# Mutating a nanobody against an arabinose-binding domain

The target was an alpha-L-arabinofuranosidase B arabinose-binding domain-containing protein.

Target sequence, possibly a single domain of the protein: MPGLADSSGVSFRSVNYPTRYLRHYDYQLRLDANDGTSAFAGDATFYRTAGLADASWASFRSYNNPTRYLRHSNYVLRIDPISTATDQQDATFQVGH

Starting nanobody, numbered sequentially rather than by an antibody scheme: QVQLVESGGGSVQAGGSLRLSCAASGTTDLIAVYGWFRQAPGKEREGVAALNVSDGRTYYADSVKGRFTVSLDNAKNTVYLQMNSLKPEDTALYYCAAALLQAPGWSRPRHYSYWGQGTQVTVSA

A model of the two together, with the target as the first chain:
């Protein structure tokens, strides 16, 4: 889905709950209803890149926190800076198909 | 936002079968992977099986291959674990887990953000 803040990016919208998007809040990911603000649109927009640990997979850099990527951290999805090889694996995702 | 509720646990004699169910609710269309994990007392939680929602690819721990089958009823948002030829070593608390994005290492619990409460499986000799 094109990004709410930048159509060259992506946003993750629920079909079952079509107002809800994956967005960062306090650096943690939540599934929140779009409130129509530009702040929300920025929080819900990511740039898809080649996977940091595997170029055939994908990573997602935050639109409004461009030094931070979507990553798993101890059972939580977050946006964080990525430095170690473990961080790179945690920020690399299989894209659907 | 996503809730998972396991059922189907119980006691069975070795060689028996059980089918576990995990009903998912909430924004379930965003789930990329479901996983089944188990934890015996005094042991670390270990991956048992997983299923990628988009391509249906399945993953199994070596200790359960050929005996356990993971499947998904997408219309009911329910993932199943069919457990056959059960052994006493399979005795554990079984958890359903889900992740919005599938990372490398399907069996790593820290890559799953949604967890059920667990359902106990006890296999007597």
């Amino acid at each position: 889905m094109p990004g709410l803040a930048d159509s060259s990016g992506v946003s993750f919208r629920s079909v079952n709950y079509p107002t809800r998007y994956l967005r960062h809040y306090d650096y943690q990911l939540r599934l929140d209803a779009n409130d129509g603000t530009s702040a929300f649109a920025g929080d819900a927009t990511f740039y898809r890149t080649a996977g940091l640990a595997d170029a055939s997979w994908a990573s997602f850099r935050s639109y409004n926190n461009p030094t931070r990527y979507l990553r798993h951290s101890n059972y939580v999805l977050r946006i964080d800076p990525i430095s170690t090889a473990t961080d790179q694996q945690d920020a690399t995702f299989q894209v659907g198909h | 936002q996503v809730q998972l509720v396991e059922s189907g646990g119980g006691s069975v004699q070795a060689g028996g079968s059980l089918r576990l169910s995990c009903a998912a609710s909430g924004t379930t269309d965003l789930i990329a992977v479901y996983g089944w994990f188990r934890q015996a007392p005094g042991k670390e939680r270990e991956g048992v099986a997983a299923l990628n929602v988009s391509d249906g690819r399945t993953y199994y721990a070596d200790s359960v291959k050929g005996r356990f089958t993971v499947s998904l009823d997408n219309a009911k948002n329910t993932v199943y674990l069919q457990m056959n030829s059960l052994k006493p070593e399979d005795t554990a608390l079984y958890y359903c887990a889900a992740a919005l994005l599938q990372a490398p290492g399907w069996s790593r619990p820290r890559h799953y953000s949604y967890w059920g409460q667990g359902t106990q499986v006890t296999v007597s000799a």

All structures and changes in binding described here were predicted by computation, and none was observed experimentally.

## Across the three CDR loops

The first step combined D29A in the binder's CDR1 with L101N in CDR3, and the predicted effect was negative. One mutation removed a charge, and the other made a hydrophobic side chain polar. Neither the starting nanobody nor the mutant could be placed reliably on the target, so no contact explained the difference. The starting sequence remained the baseline.

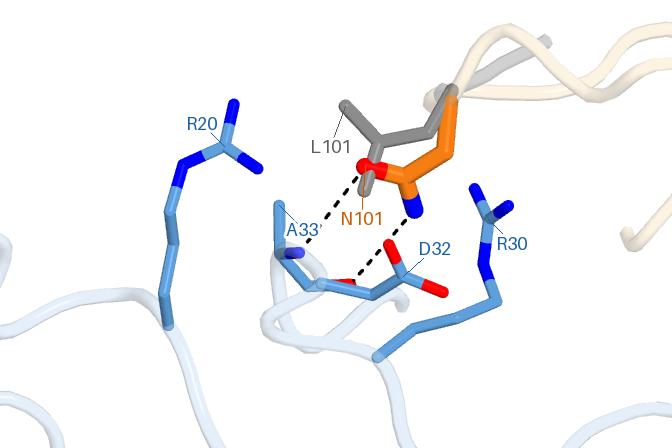
L101N near target R20, R30, D32 and A33, with the old binder overlaid on the new pose, the old side chain in gray, the new one in orange and target residues in blue. In every panel, a dashed line is a polar contact in that particular model; a bond that most other predictions lack is treated as absent in the text.

P104L, in CDR3, was predicted to be harmless but brought no gain. Replacing proline frees the backbone and supplies an amide hydrogen, yet the binding position stayed uncertain and the mutation was not kept.

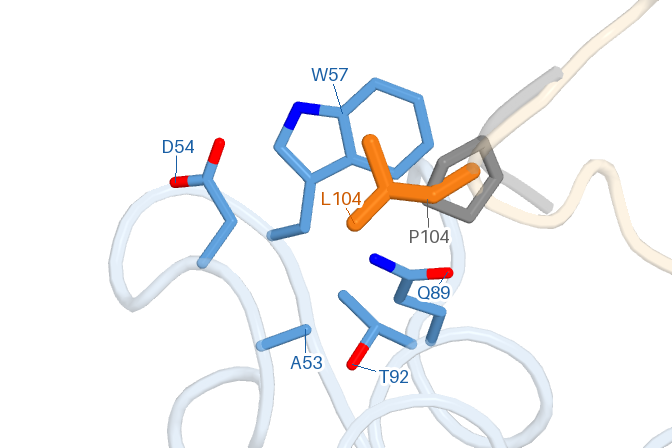
P104L with target A53, D54, W57, Q89 and T92.

With R108K and Y114E, both in CDR3, predicted affinity fell. The first preserved a positive charge, while the second exchanged an aromatic ring for an acid. Without a trustworthy pose, the loss could not be traced to either, and both were dropped.

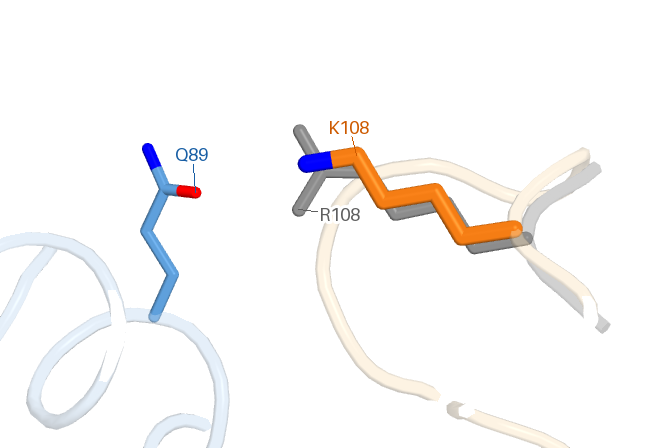
R108K with target Q89.

Y59I in CDR2 and Y112G in CDR3 were together predicted to weaken binding. The pair removed two aromatic rings, one in favor of a flexible glycine. There were still no dependable contacts to interpret, and the baseline kept both tyrosines.

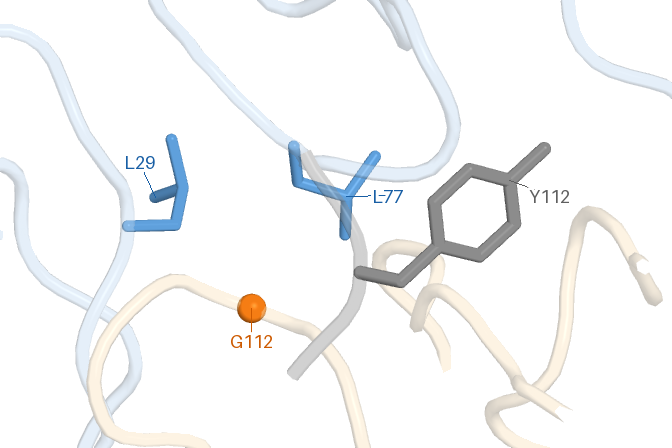
Y112G near target L29 and L77, with the old binder overlaid on the new pose.

The next step paired D55G in CDR2 with A99D in CDR3, and its predicted effect was also negative. It took an acidic group from one loop and added one to another. The nanobody's placement remained unresolved, leaving the cause unknown and the baseline unchanged.

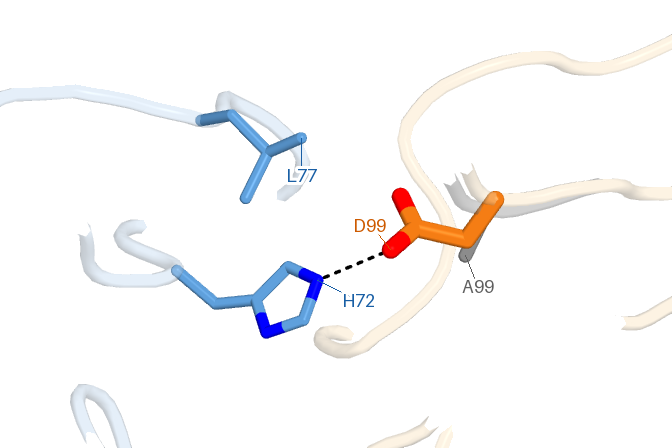
A99D with target H72 and L77.

## The C-terminal half of CDR3

R110S was predicted to strengthen binding greatly. Where the arginine design had lacked a defined pose, the binder now settled on the target, with S110 resting against target N74 and forming a main-chain hydrogen bond with the backbone of Y75. Such a bond requires the two chains to approach closely, which a short serine may have allowed more readily than a long, charged arginine. This mutant became the baseline.

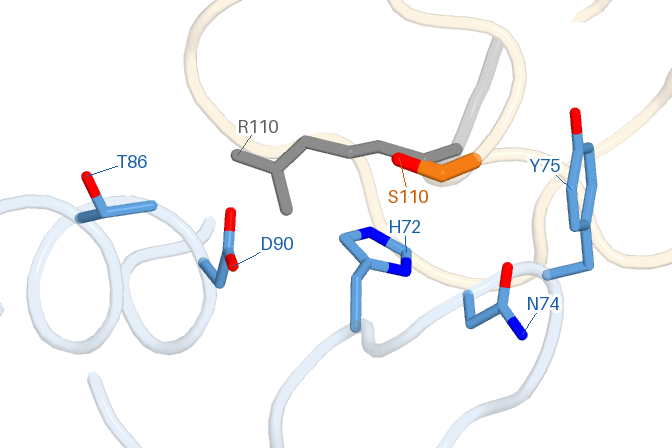
R110S with target H72, N74, Y75, T86 and D90.

When the neighboring residue was changed by H111Q, the modelled interface deteriorated. The binder's histidine had lain against target H72, made a backbone hydrogen bond to it, and also hydrogen-bonded to target D90. Glutamine preserved both H72 contacts but missed D90 in this model. That missing bond was a plausible cause of the loss, and histidine stayed.

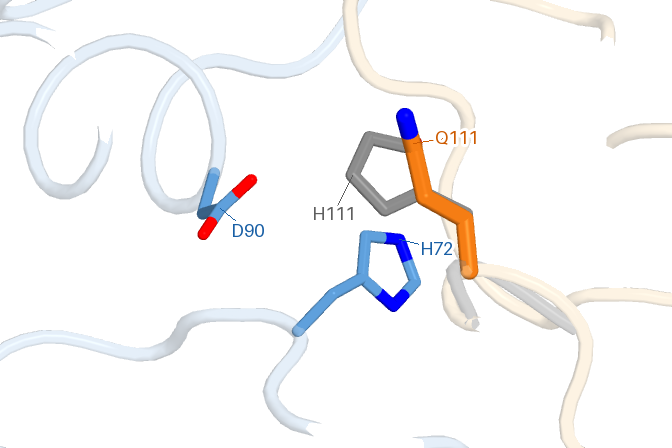
H111Q with target H72 and D90.

A103P together with S110E was predicted to be severely harmful. In the baseline, binder A103 touched target F93 and S110 lay along target N74 and Y75; the double mutant no longer had a reliable pose. Proline could have distorted the loop, or glutamate could have restored a long, charged side chain where serine had fitted. The step did not separate these possibilities, and neither mutation was retained.

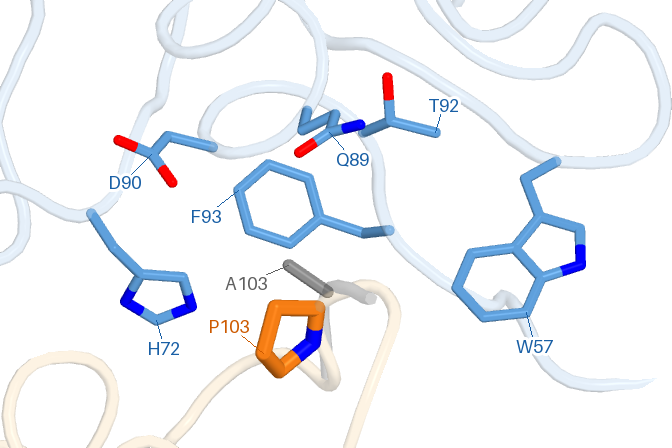
A103P with target W57, H72, Q89, D90, T92 and F93.

## CDR1 and the N-terminal half of CDR3

The modelled interface improved with L30M in CDR1 and Q102F in CDR3. Leucine 30 had contacted target S14 and L31, and the longer, more flexible methionine also reached F12 and R13. Phenylalanine 102 preserved the glutamine's backbone pairing with target Q94 and added packing against Q94 and W57. Binder D29 gained a hydrogen bond to target N16 as binder G26 lost one. Broader packing probably accounted for the gain, although neither mutation could be credited alone. Both entered the baseline.

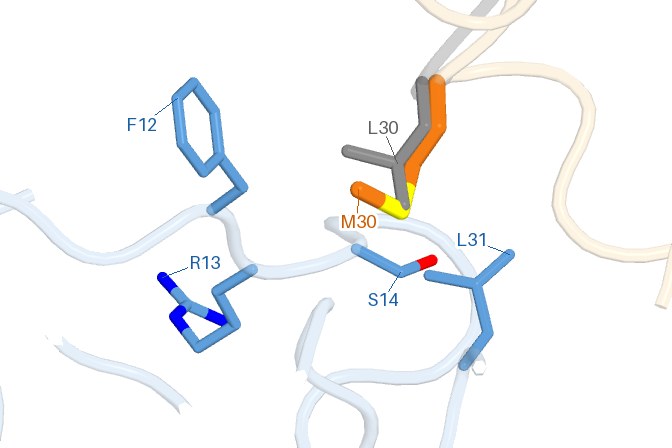
L30M with target F12, R13, S14 and L31.

Predicted affinity fell when L100F and H111Y were introduced into CDR3. Leucine 100 had sat against target L31 and L77, whereas phenylalanine met L22 instead. Tyrosine 111 kept the histidine's contacts with target H72 and its hydrogen bond to D90, and added packing on D90. Among smaller shifts, binder M30 traded target R13 for L22. These contacts offered no clear explanation for the decline, and the pair was set aside.

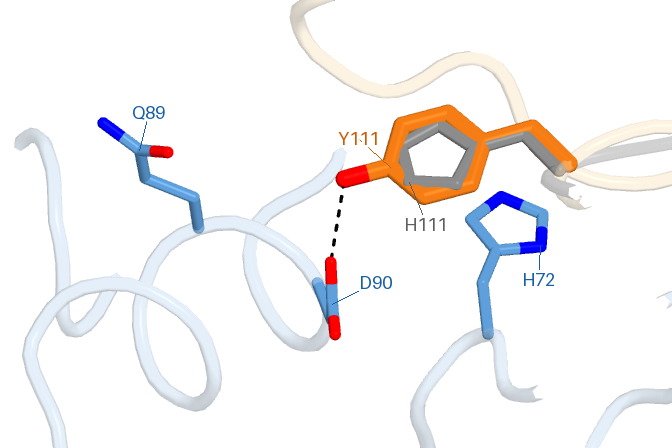
H111Y with target H72, Q89 and D90.

F102W and P109A, both in CDR3, were predicted to weaken binding. Tryptophan contacted the same target residues as phenylalanine, W57 and Q94, and alanine touched target Y75 as proline had. The losses lay elsewhere: binder D55 gave up its hydrogen bond to target Q94, and binder S110 moved off target N74. A bulkier ring or a less rigid loop may have displaced these residues. The baseline was unchanged.

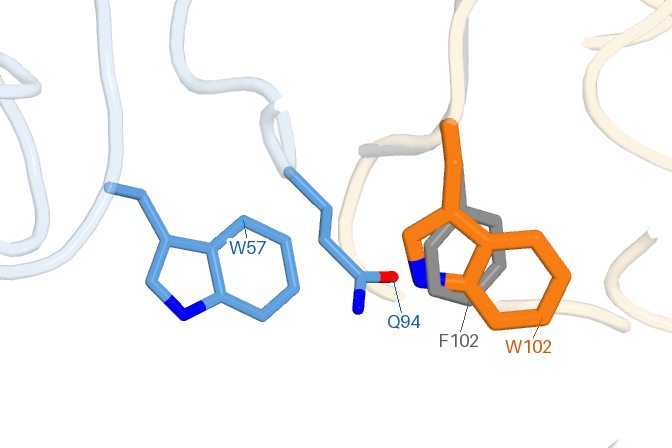
F102W with target W57 and Q94.

P104L was then tried on the current baseline, and here its predicted effect was negative. Like proline, leucine lay against target W57. It also reached target Q89 and formed a backbone hydrogen bond with T92, consistent with its newly available amide hydrogen. However, binder L100 left target L77, binder T28 lost its bond to target N16, and binder T27 shifted from target S14 to L31. The local gain may have come at the expense of the fit elsewhere, and proline was retained.

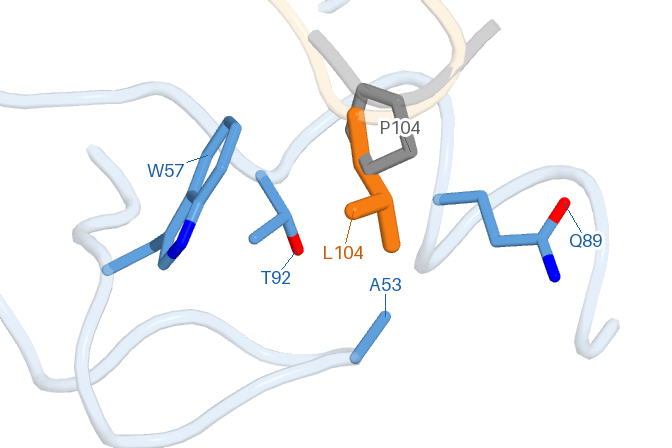
P104L with target A53, W57, Q89 and T92.

With T28Q in CDR1 and A103F in CDR3, the modelled interface deteriorated sharply. Glutamine 28 bonded to target N16 just as threonine had. Phenylalanine 103, however, lay against target H72 instead of taking alanine's place on F93. Despite small gains elsewhere, binder L101 lost its backbone bond to target H72, L100 lost contact with target L77, and D55 lost its bond to target Q94. This pattern suggested that the ring was too large for its site, though it was not tested alone. Both mutations were discarded.

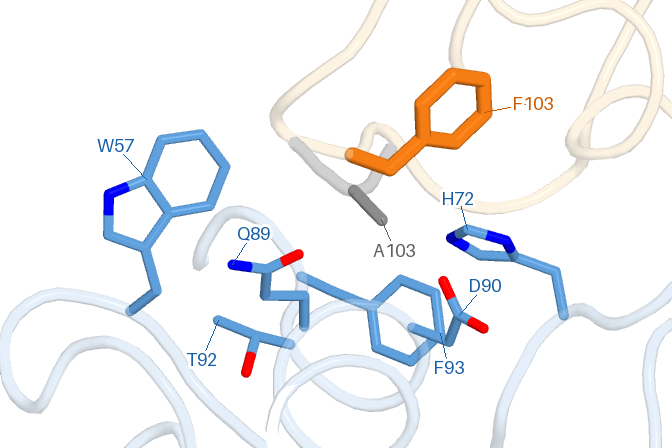
A103F with target W57, H72, Q89, D90, T92 and F93.

## The polar contacts of CDR1 and CDR2

D29N in CDR1 and N52D in CDR2 were predicted to weaken binding drastically, and the pose became uncertain. Binder D29 had nestled against target S14, V15 and N16, hydrogen-bonding to S14, N16 and the backbones of V15 and N16. Binder N52 had bonded to target Q94. The swaps barely altered size, but asparagine is a poorer acceptor for a cluster of backbone amides, and aspartate lacks asparagine's side-chain donor. Either change could have been responsible, and neither was kept.

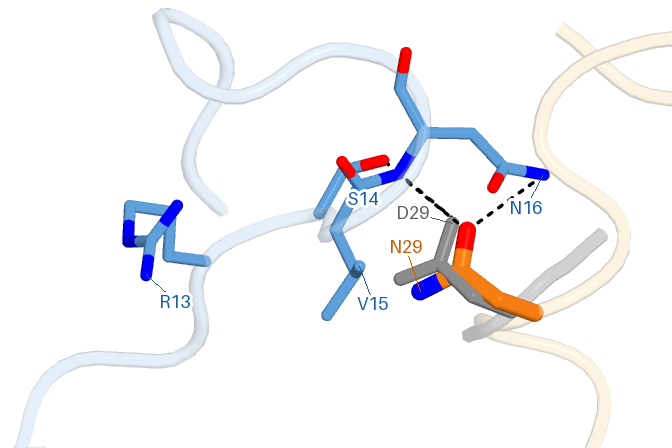
D29N with target R13, S14, V15 and N16.

For T27Y in CDR1 with N52S in CDR2, predicted affinity rose. Threonine 27 had touched target S14 and Y17, while tyrosine spread across Y17, R20 and L31, a patch of aromatic and aliphatic surfaces suited to a broad ring. Serine 52 maintained the hydrogen bond to target Q94, and binder S54 added another. Binder G26 regained its bond to target N16, although binder L100, F102 and S110 came away from target L31, W57 and N74, respectively. The added ring packing and hydrogen bonds apparently outweighed these losses, and the pair joined the baseline.

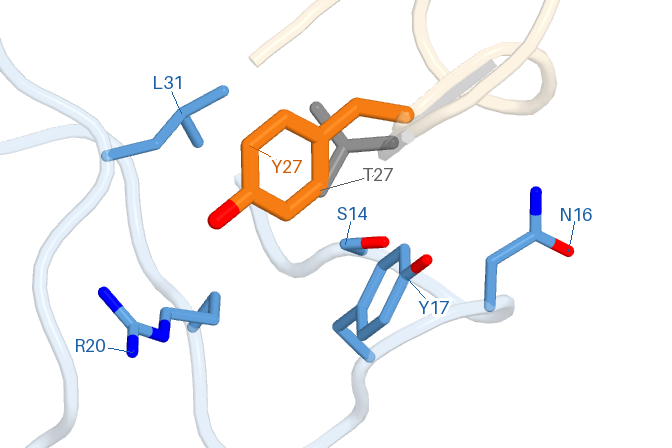
T27Y with target S14, N16, Y17, R20 and L31.

## CDR3 along target W57 and T92

Combining P104L with H111Q left the modelled interface about as good as before. Proline 104 now touched target W57 and T92; leucine added A53, Q89 and the backbone bond with T92. Glutamine 111 kept its H72 contacts and this time also bonded to target D90, showing that it could do so in some settings. Meanwhile, binder G26 lost its bond to target N16, and binder S110 lost packing on target Y75. Gains and losses may have cancelled, and the baseline stood.

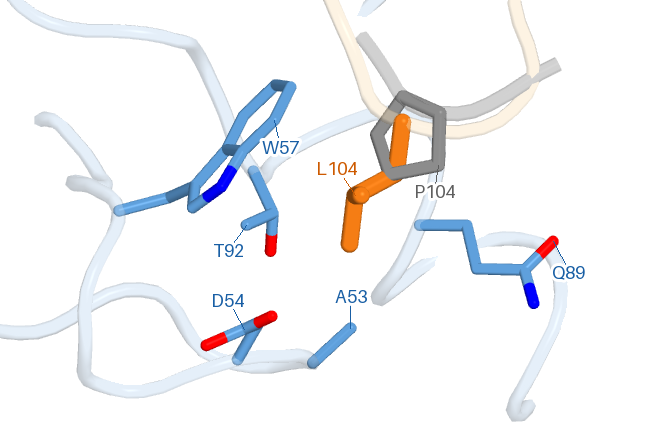
P104L with target A53, D54, W57, Q89 and T92.

L100F with P104L was predicted to be helpful. Leucine 104 preserved proline's packing on target W57 and T92 and again made the T92 backbone bond. Phenylalanine 100 gave up leucine's contact with target L77 and only grazed L22 and L31, while binder M30 gained contact with L22. Hydrogen bonds from binder G26, T28 and D29 to target N16 were lost. The contacts did not fully explain the improvement. Each mutation had appeared in an unfavorable step, so their value seemed to depend on the surrounding sequence. Both were kept.

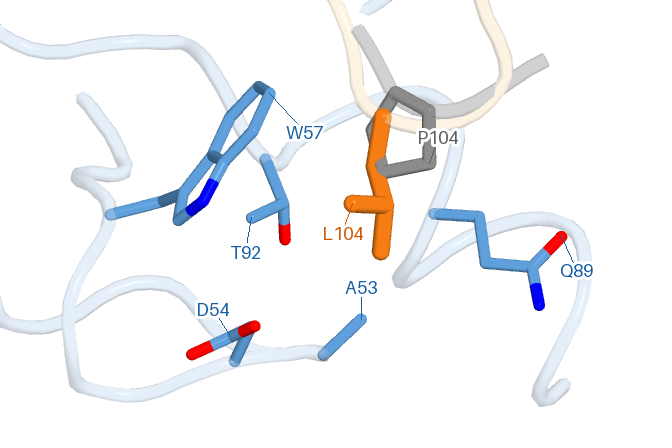
P104L with target A53, D54, W57, Q89 and T92.

## The whole interface

The best design carried T27Y, L30M, N52S, L100F, Q102F, P104L and R110S. It had a confidently modelled interface and was predicted to bind far better than the starting nanobody.

Its sequence was: QVQLVESGGGSVQAGGSLRLSCAASGYTDMIAVYGWFRQAPGKEREGVAALSVSDGRTYYADSVKGRFTVSLDNAKNTVYLQMNSLKPEDTALYYCAAAFLFALGWSRPSHYSYWGQGTQVTVSA

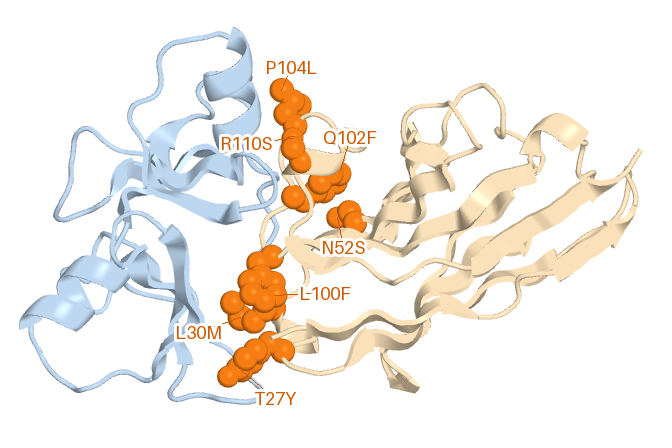
The final complex, with the target in pale blue, the binder in pale orange and the side chains that differ from the start as orange spheres.

The predictions favored a CDR3 that paired its backbone with the target's: binder 110 with Y75, 102 with Q94 and 104 with T92. Serine at 110 gave the clearest single benefit. Hydrophobic binder residues accompanied this pairing, with L101 on target L77 and F93, the small A103 on F93, F102 on Q94, L104 on W57, and P109 and framework W115 on Y75. Target D90 was met by a salt bridge from binder R108 and a hydrogen bond from binder H111, which also contacted target H72.

In CDR1, the predictions favored an aromatic residue at 27 over target Y17, R20 and L31, aspartate at 29 against the target's S14–N16 loop, and methionine at 30 near target L22 and L31. In CDR2, the small polar side chains S52, S54 and D55 converged on target Q94. Much of this support came from paired mutations or modelled contacts rather than isolated tests.

With the same caution, the predictions argued against long, charged side chains at binder 110, proline or a large ring at 103, and exchanging acid and amide at 29 and 52 together. They also gave no reason to replace H111 or enlarge F102. Extra contacts at one position did not ensure higher predicted affinity, particularly when neighboring loops lost theirs.